# A nanobody against a SWIM-type domain

The site on this SWIM-type domain-containing protein from Frankiaceae poses a mixed chemical problem. Aliphatic side chains and prolines lie among serines, glycines and charged residues, spread over helices, strands and loops. A binder has to cover nonpolar surface while compensating any polar groups it takes out of water.

The binder here is a 121-residue nanobody. All structures and binding effects below are predicted by computation, and none is measured at the bench.

Target sequence: MDLSAAAASTTGVSEISTFCLRCGRRLTSPPSVSAGFGPGCTRHFRRTAPTLTGFTSQQLEDALELLELGGIVPLRGRRVWLTIGHRGATYRTAPTGQCTCAAGVHGKPCHHVAAVRLVVV

Starting nanobody: QVQLVESGGGMVQPGGSLRLSCAASGFTFETLFDSWVRRAPGKGPEWVSVISSDGSYTSYADSVEGRFTISRDNAKNTLYLQMNSLKPEDTALYYCARLVYYGYFKALNYWGQGTQVTVSS

Computed backbone of the complex, before any changes:
């Protein structure tokens, strides 16, 4: 994915716009800009979350909330992401299953990995 | 470490008013938007209101326009939501959120733990 397609635009004289982190489509509404995804991609995540294996129902709900609230941004292509945790913490999360959150450092599944997988696959 | 702490929620009768506050601390990156987001029981997040970092742009969900007012006090690093003419459908957990520019045209949204607003007769 072209990083410029995912970047925030600061042409900010009257508008702020970004690009969807999944499909690259331009986002102009404040909710979409804040979330990093448009409504079509958000609906896609809701439809596909039940097909992810290895996560509890609560983890999948938490992953969808993370995506809908914009708590994810790519660091290195689509291989490493920053994800938001409680109380302003940030974690490094890979779609391959690694995460620096408390669960991830103990080798357990977490909703941060689920969220990243929903975006990448 | 960044932190967003909401306060001012509570129980109120229909037609009543509440004022929510959100104290922000630990942010060093440029703020693009501050927002109020709510989550009603059994529903996903709904963007309620957005304000730009300099206060020059505000936007409201149709369901709250005319009843709610977003504001900020940059000297106190605090975001406010004045809620008037409250209705039972306004019952939700209310979060403040801060969208920050992360560099390289990327943005990341942080949110607090929320404050509960309950409107019932």
């Amino acid at each position: 994915m072209d990083l410029s397609a995912a970047a925030a635009s600061t042409t900010g004289v009257s508008e702020i716009s970004t690009f969807c982190l999944r499909c690259g489509r331009r986002l102009t509404s404040p909710p979409s800009v804040s979330a990093g995804f448009g409504p079509g991609c958000t609906r896609h995540f809701r439809r596909t979350a039940p097909t992810l294996t290895g996560f509890t129902s609560q983890q999948l709900e938490d992953a969808l909330e993370l995506l809908e609230l914009g708590g994810i941004v790519p660091l290195r292509g689509r291989r490493v992401w920053l994800t938001i945790g409680h109380r302003g913490a940030t974690y490094r999360t890979a779609p391959t299953g690694q995460c620096t959150c408390a669960a991830g450092v103990h080798g357990k599944p977490c909703h941060h990995v689920a969220a990243v997988r929903l975006v990448v696959v | 470490q960044v932190q967003l702490v909401e306060s001012g929620g509570g129980m109120v009768q229909p037609g009543g008013s509440l004022r929510l506050s959100c104290a922000a601390s630990g942010f060093t990156f440029e703020t693009l938007f501050d927002s109020w987001v709510r989550r009603a029981p059994g529903k996903g997040p709904e963007w309620v209101s957005v304000i730009s970092s300099d206060g020059s742009y505000t936007s409201y969900a149709d369901s709250v326009e005319g009843r709610f007012t977003i504001s900020r006090d940059n000297a106190k690093n605090t975001l406010y939501l004045q809620m008037n003419s409250l209705k039972p459908e306004d019952t939700a957990l209310y979060y403040c959120a801060r969208l920050v520019y992360y560099g390289y045209f990327k943005a990341l949204n942080y949110w607090g733990q929320g404050t509960q607003v309950t409107v019932s007769s």

Numbering is sequential along each chain and follows no antibody scheme. Each round is compared with the baseline, the best design up to that point.

## CDR3 along the target's strands

Round 1. The takeaway for p.Leu108Arg with p.Asn109Arg is that predicted binding deteriorates sharply. In the baseline, CDR3 residue Leu108 lies against target Gly71, Ile72, Val73 and Ile84, while Asn109 hydrogen-bonds to the target backbone at Leu69 and Gly70. The variant cannot be placed reliably. Long cationic side chains probably suit this patch poorly, though their effects cannot be separated. Neither is kept.

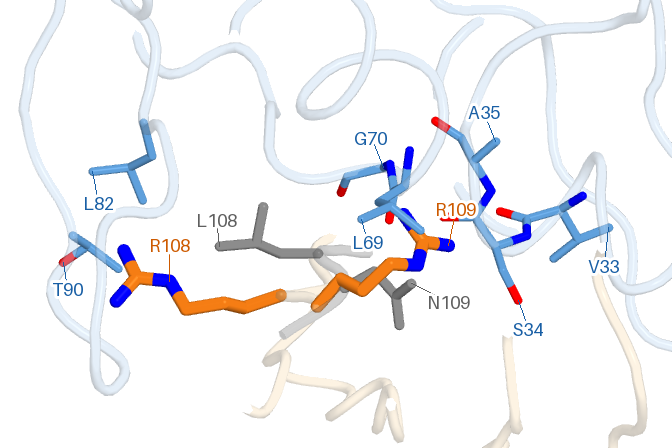
The p.Leu108Arg and p.Asn109Arg variant is laid onto the earlier pose, with old side chains gray, new ones orange and target residues, including Ser34, Leu69 and Gly70, blue. Dashes in these pictures mark polar contacts in a single prediction; the discussion ignores those that don't recur across predictions.

Round 2. Engineered into the baseline, p.Ala107Leu and p.Tyr110Ser are predicted to loosen binding greatly. Ala107 only grazes target Val73, whereas Tyr110 rests on target Ile84 and Thr90. No dependable pose emerges for the variant. Either the missing ring or the added bulk at 107 could be responsible, and the baseline stands.

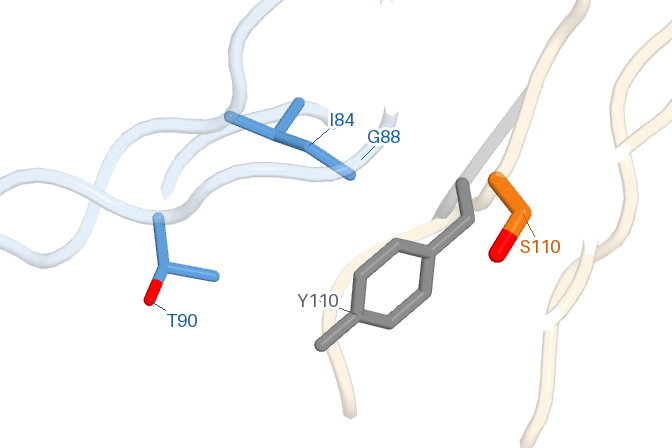
The p.Tyr110Ser substitution is shown with target Ile84, Gly88 and Thr90.

## CDR1 and the middle of CDR3

Round 3. Following p.Phe33Tyr and p.Phe105Tyr, predicted binding is enhanced. In CDR1, Phe33 contacts target Ile16 and Pro30, while its replacement meets target Val13 and Val33. CDR3 position 105 has no persistent partner with either ring, and binder Tyr102 loses contact with target Leu75. Each substitution adds a hydroxyl. The altered contacts hint at position 33, but neither change is tested alone. Both are carried forward.

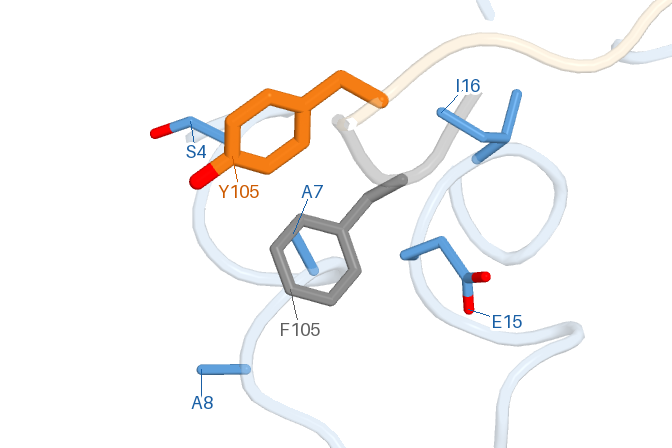
The p.Phe105Tyr substitution is shown with target Ser4, Glu15 and Ile16.

Round 4. With p.Leu32Ile and p.Leu108Arg, the nanobody is expected to bind far more loosely. CDR1 residue Leu32 touches target Val13 in the baseline, and Leu108 still covers its nonpolar patch. The variant has no trustworthy pose and is set aside. Arg108 is shared with round 1, which casts suspicion on it without clearing Ile32.

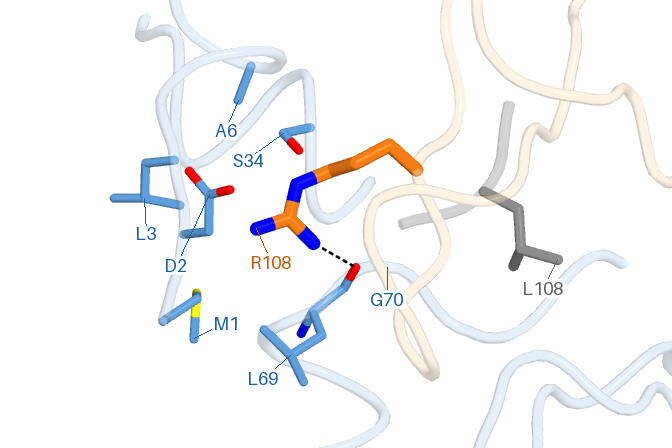
The p.Leu108Arg substitution appears with target Leu3, Ser34, Leu69 and Gly70.

Round 5. A note on p.Ala107Ser: it leaves computed affinity about as it is. Alanine and serine both just brush target Ile72 and Val73, so a small hydroxyl seems to cost little and add little here. The baseline keeps alanine.

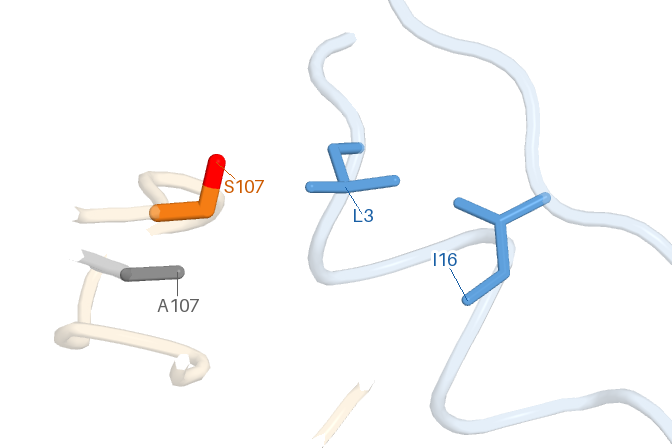
The p.Ala107Ser substitution appears with target Leu3 and Ile16.

Round 6. The takeaway for p.Tyr104Asn is that predicted binding improves. Neither the aromatic ring nor the smaller amide holds a lasting contact with the target from this CDR3 position, so the contacts do not explain the gain. Asn104 joins the baseline.

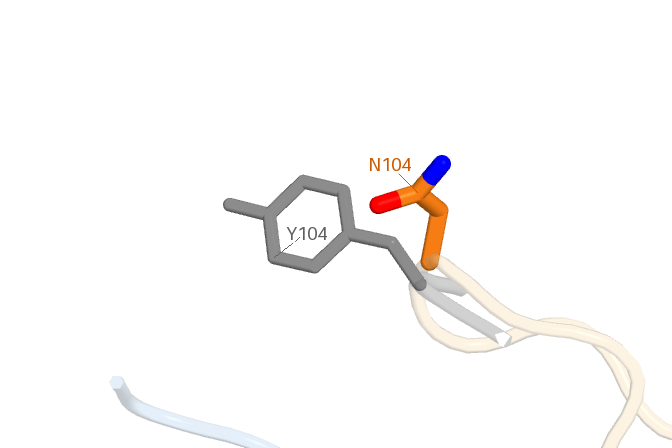
For p.Tyr104Asn, the old binder is laid onto the new pose, with no target residue close enough to draw.

Round 7. Built into the baseline, p.Tyr105Phe and p.Ala107Ser tighten modelled binding. Tyr105 has no regular partner, but the restored phenylalanine settles against target Leu3, Ser4 and Ala5. Ser107 remains marginal, skimming target Leu3, Ile72 and Val73, and binder Lys106 gains a hydrogen bond to the backbone of target Leu75. Serine alone is neutral in round 5, so the less polar ring is the likelier contributor, although that comparison uses an earlier baseline. Both substitutions are kept.

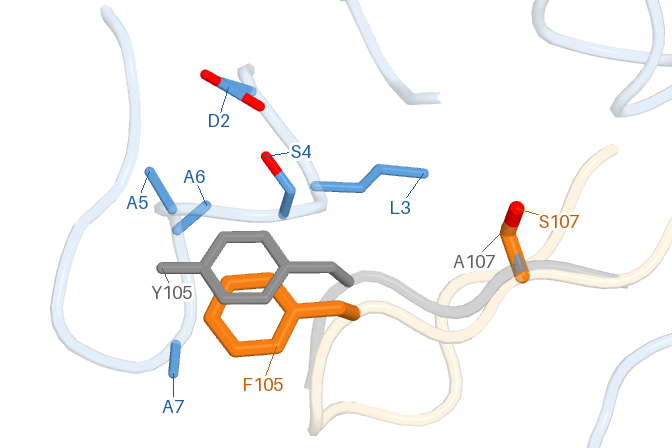
The p.Tyr105Phe and p.Ala107Ser substitutions are drawn with target residues Asp2 through Ala7.

## The flanks of CDR3

Round 8. Following p.Leu99Asn, predicted binding is greatly reduced. Leu99, near the start of CDR3, presses against target Val33 and Ser34 on a helix, while asparagine makes no sustained contact. Binder Tyr33 also loses target Pro30, and Lys106 loses its bond to target Leu75. New contacts from binder Asn109 to target Ser34 and binder Gln113 to target Arg87 do not compensate. Asparagine is close to leucine in size, which suggests that nonpolar character matters. Leucine stays.

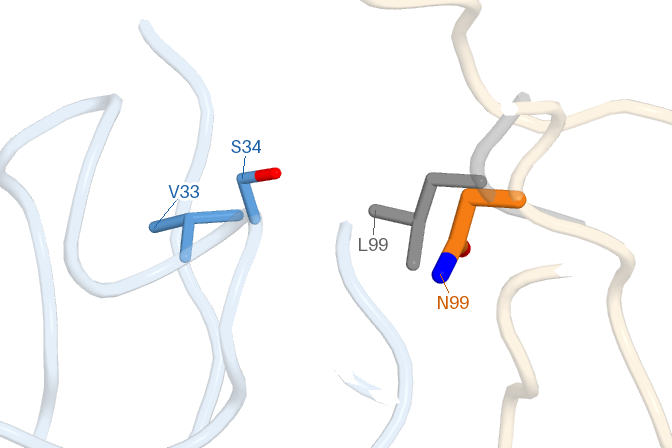
The p.Leu99Asn substitution is shown beside target Val33 and Ser34.

Round 9. With p.Leu99Trp, the nanobody is predicted to bind much more loosely. Leucine's fit against target Val33 and Ser34 gives way to a complex that cannot be modelled with confidence. Hydrophobicity alone seems insufficient, perhaps because the indole is too large for the space. The baseline is unchanged.

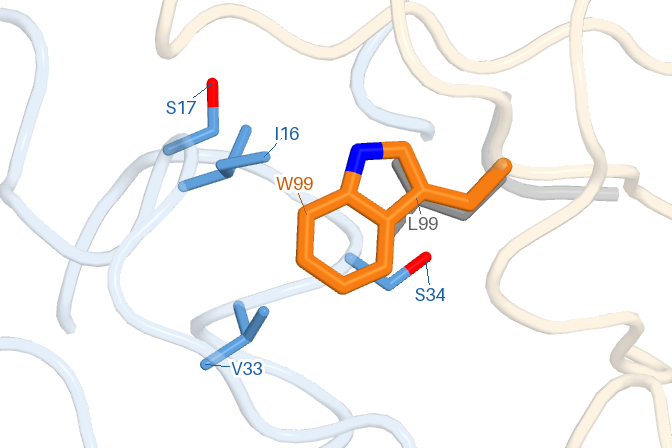
The p.Leu99Trp substitution is shown with target Ile16, Ser17, Val33 and Ser34.

Round 10. A note on p.Phe105Tyr with p.Leu108Arg: the pair severely weakens computed affinity. It alters both the ring lying on target Leu3 through Ala5 and the leucine lying on target Gly71 through Val73 and Ile84. As with the earlier Arg108 variants, no reliable pose results. This is consistent with a penalty for burying charge, though arginine always arrives with another substitution. Both are dropped.

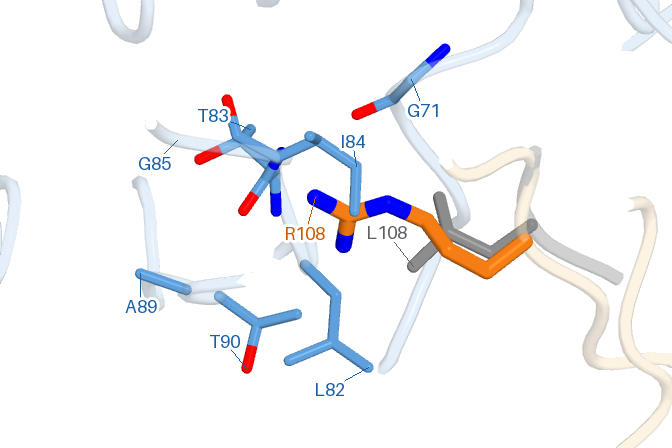
The variant carrying p.Leu108Arg is laid onto the earlier pose, with target Gly71, Leu82, Ile84 and Thr90.

## The loops facing the target's N-terminal region

Round 11. The takeaway for p.Leu32Trp with p.Val50Met is that predicted binding deteriorates markedly. Trp32 keeps leucine's contact with target Ile16, and Met50 in CDR2 keeps target Pro30 while also reaching Ser34. The nanobody shifts, however. Its Tyr33 trades target Pro30 and Val33 for Val13, and its Trp47 trades target Ser34 for Pro30. Extra bulk at either position may displace well-seated neighbours. Neither substitution is retained.

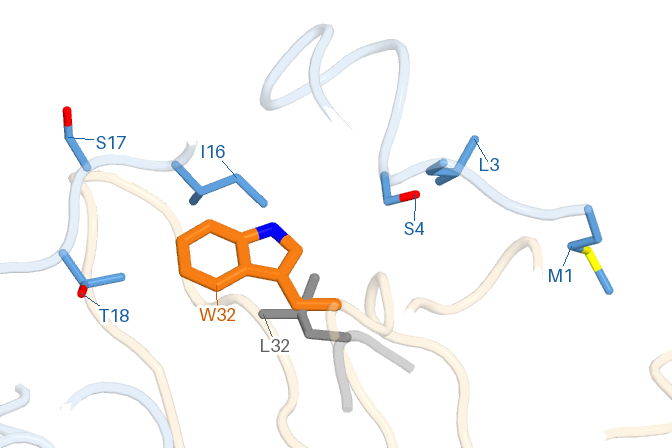
The p.Leu32Trp substitution appears with target Leu3, Ile16, Ser17 and Thr18.

Round 12. Introduced into the baseline, p.Tyr101Ile loosens modelled binding. CDR3 residue Tyr101 leans on target Leu3, whereas isoleucine finds no stable partner. Binder Tyr102 picks up target Leu75, but Tyr33 loses target Ile16. The shorter, branched side chain probably lacks the ring's reach, and tyrosine stays.

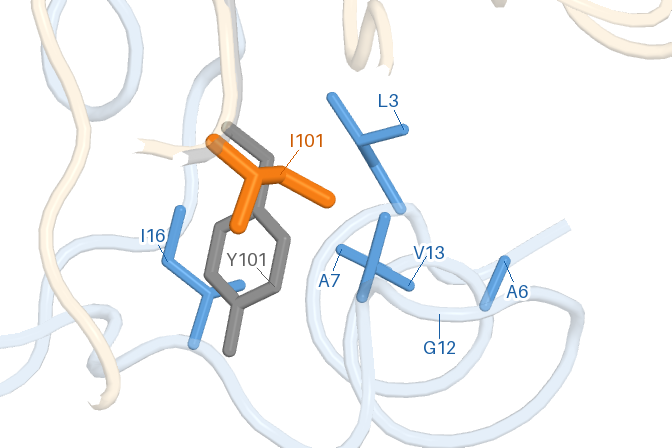
The p.Tyr101Ile substitution appears with target Leu3, Val13 and Ile16.

Round 13. Following p.Leu99Gly and p.Phe105Tyr, predicted binding falls steeply. Glycine gives up the contact with target Val33 and Ser34, and Tyr105 leaves target Leu3 through Ala5 for a glancing approach to Ile16. The pose moves, and binder Tyr33 and Trp47 lose contacts while Tyr102 and Asn109 gain others. Removing leucine's nonpolar surface is a plausible cause, but the tyrosine may contribute. The baseline stands.

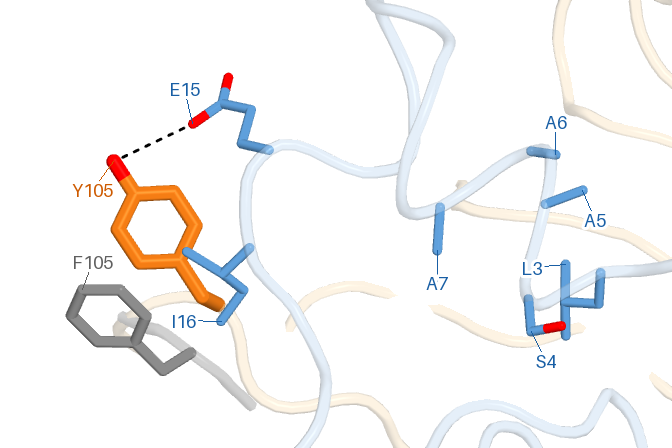
The p.Phe105Tyr substitution is drawn with target Leu3, Ser4, Ala5 and Ile16.

## The end of CDR3

Round 14. With p.Leu99Tyr and p.Tyr110Met, the nanobody is expected to bind far more loosely. In the baseline, Leu99 meets target Val33 and Ser34, and Tyr110 spans target Ile84, Gly88 and Thr90. The variant's placement is too uncertain to read contacts from. A ring may crowd position 99, and flexible methionine may replace a flat aromatic face poorly. Neither goes forward.

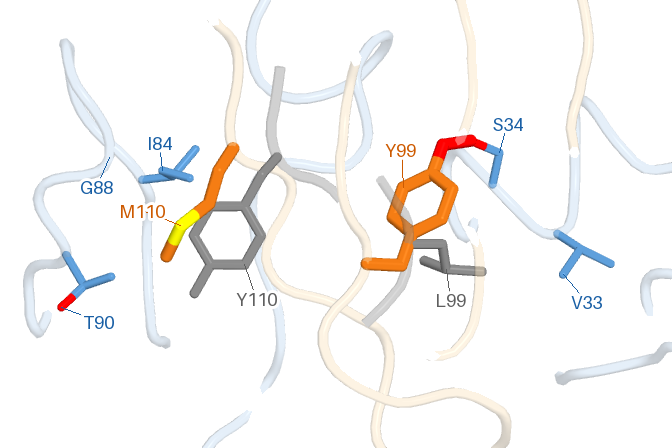
The p.Leu99Tyr and p.Tyr110Met substitutions are drawn with target Val33, Ser34, Ile84, Gly88 and Thr90.

Round 15. A note on p.Phe105Leu with p.Tyr110Asp: the pair greatly weakens predicted affinity. It removes the ring against target Leu3 through Ala5 and the ring against target Ile84, Gly88 and Thr90, and no convincing pose remains. A carboxylate beside target Ile84 would probably be costly to desolvate, though the loss cannot be assigned to one position. Both rings stay in the baseline.

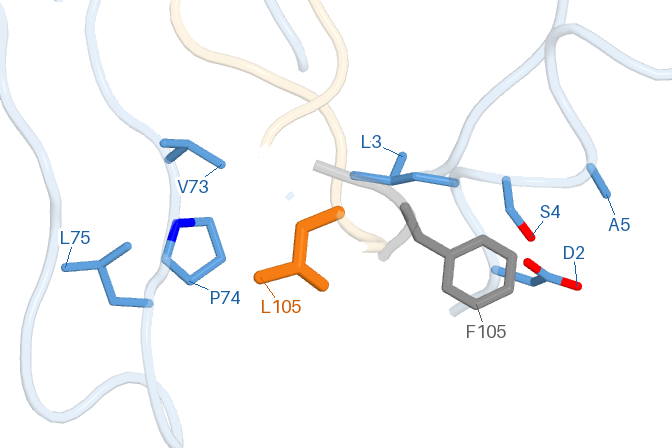
The p.Phe105Leu substitution is shown with target Leu3, Ser4, Ala5 and Val73.

## CDR2 and the first half of CDR3

Round 16. The takeaway for p.Tyr57Gln is that predicted binding holds roughly steady. CDR2 residue Tyr57 sits against target Ser14 and Pro30, while glutamine only skims these and Glu15. Binder Trp47 gains target Ala35 and Val50 gains target Pro31, as Lys106 loses its bond to target Leu75. These changes may offset one another. The baseline retains tyrosine.

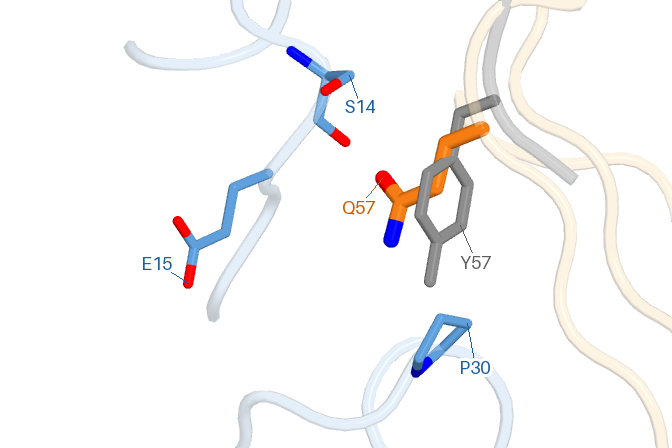
The p.Tyr57Gln substitution is shown with target Ser14, Glu15 and Pro30.

Round 17. Engineered into the baseline, p.Tyr102Leu tightens predicted binding. Tyr102 has no consistent contact at this stage, and leucine lightly touches target Val73 and Leu82. Framework Arg39 gains a salt bridge with target Glu68, while Lys106 loses its bond to target Leu75. An aliphatic side chain plausibly suits those nonpolar neighbours, but such faint contact explains the gain only partly. Leu102 is carried forward.

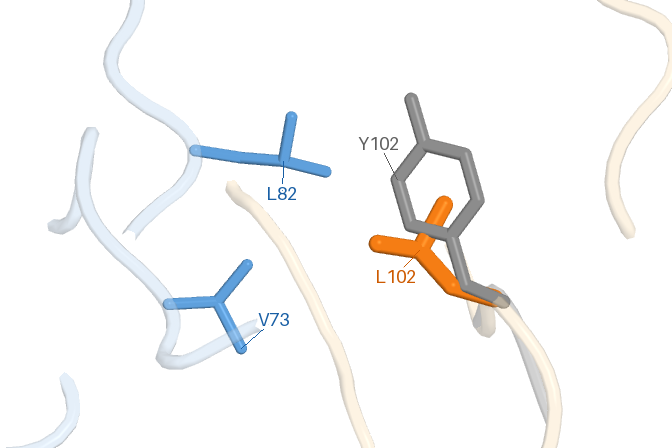
The p.Tyr102Leu substitution appears beside target Val73 and Leu82.

Round 18. Following p.Leu99Lys, computed binding is reduced. Lysine replaces leucine's nonpolar contact with hydrogen bonding to the backbone of target Val33 and Ser34. The nanobody repositions and gains contacts through its Val37, Trp47 and Asn109, but Tyr33 loses target Ile16 and Pro30, and Arg39 loses target Glu68. The new polar bonds apparently do not repay the disturbed fit, and leucine is kept.

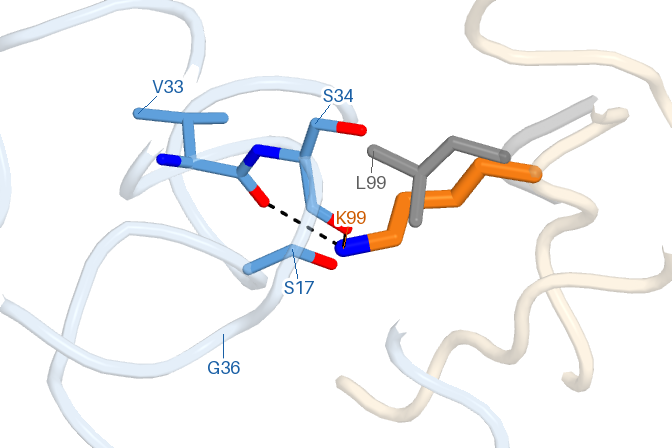
The p.Leu99Lys substitution appears with target Ser17, Val33, Ser34 and Gly36.

## The whole interface

The best design overall comes from round 17 and is predicted to bind far better than the start. It carries p.Phe33Tyr, p.Tyr102Leu, p.Tyr104Asn and p.Ala107Ser, with position 105 back at phenylalanine.

Final nanobody: QVQLVESGGGMVQPGGSLRLSCAASGFTFETLYDSWVRRAPGKGPEWVSVISSDGSYTSYADSVEGRFTISRDNAKNTLYLQMNSLKPEDTALYYCARLVYLGNFKSLNYWGQGTQVTVSS

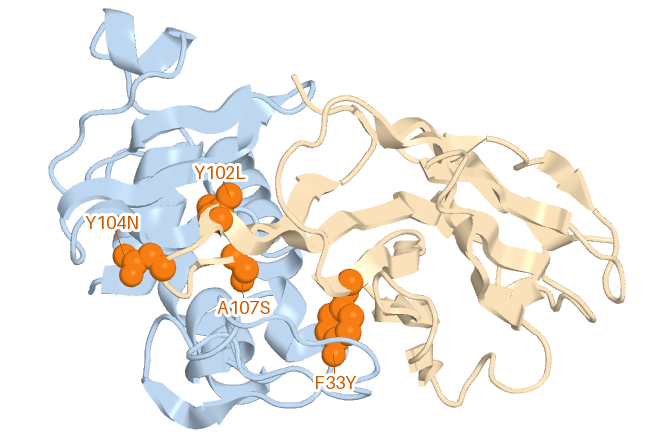
The final complex is shown with the target pale blue, the binder pale orange and side chains that differ from the start as orange spheres.

The predictions favor a largely nonpolar CDR3 face. That means Leu99 against target Val33 and Ser34, Leu108 against target Gly71 through Val73 and Ile84, and Tyr110 across target Ile84, Gly88 and Thr90. The evidence is firmest at 99, since 108 and 110 change only alongside other positions. Aromatic Tyr101 and Phe105 are favored beside the target's N-terminus, as are leucine at 102 and asparagine at 104, despite their scant contact. Position 107 accepts alanine or serine, and 57 accepts tyrosine or glutamine.

In the final model, binder Tyr33 contacts target Ile16, Pro30 and Val33 and hydrogen-bonds to the Ile16 backbone, while Asn109 bonds to the target backbone at Leu69 and Gly70. The framework also takes part, though no round varies it. Its Pro45, Trp47 and Trp111 surround target Leu69, and its Arg39 pairs with target Glu65 and Glu68 despite lying near target Arg46.

The predictions argue against polar, charged or very bulky residues at 99 and against isoleucine at 101. With the caution owed to paired substitutions, they also disfavor glycine at 99, arginine at 108, loss of the ring at 110, and enlarging 32 and 50 together.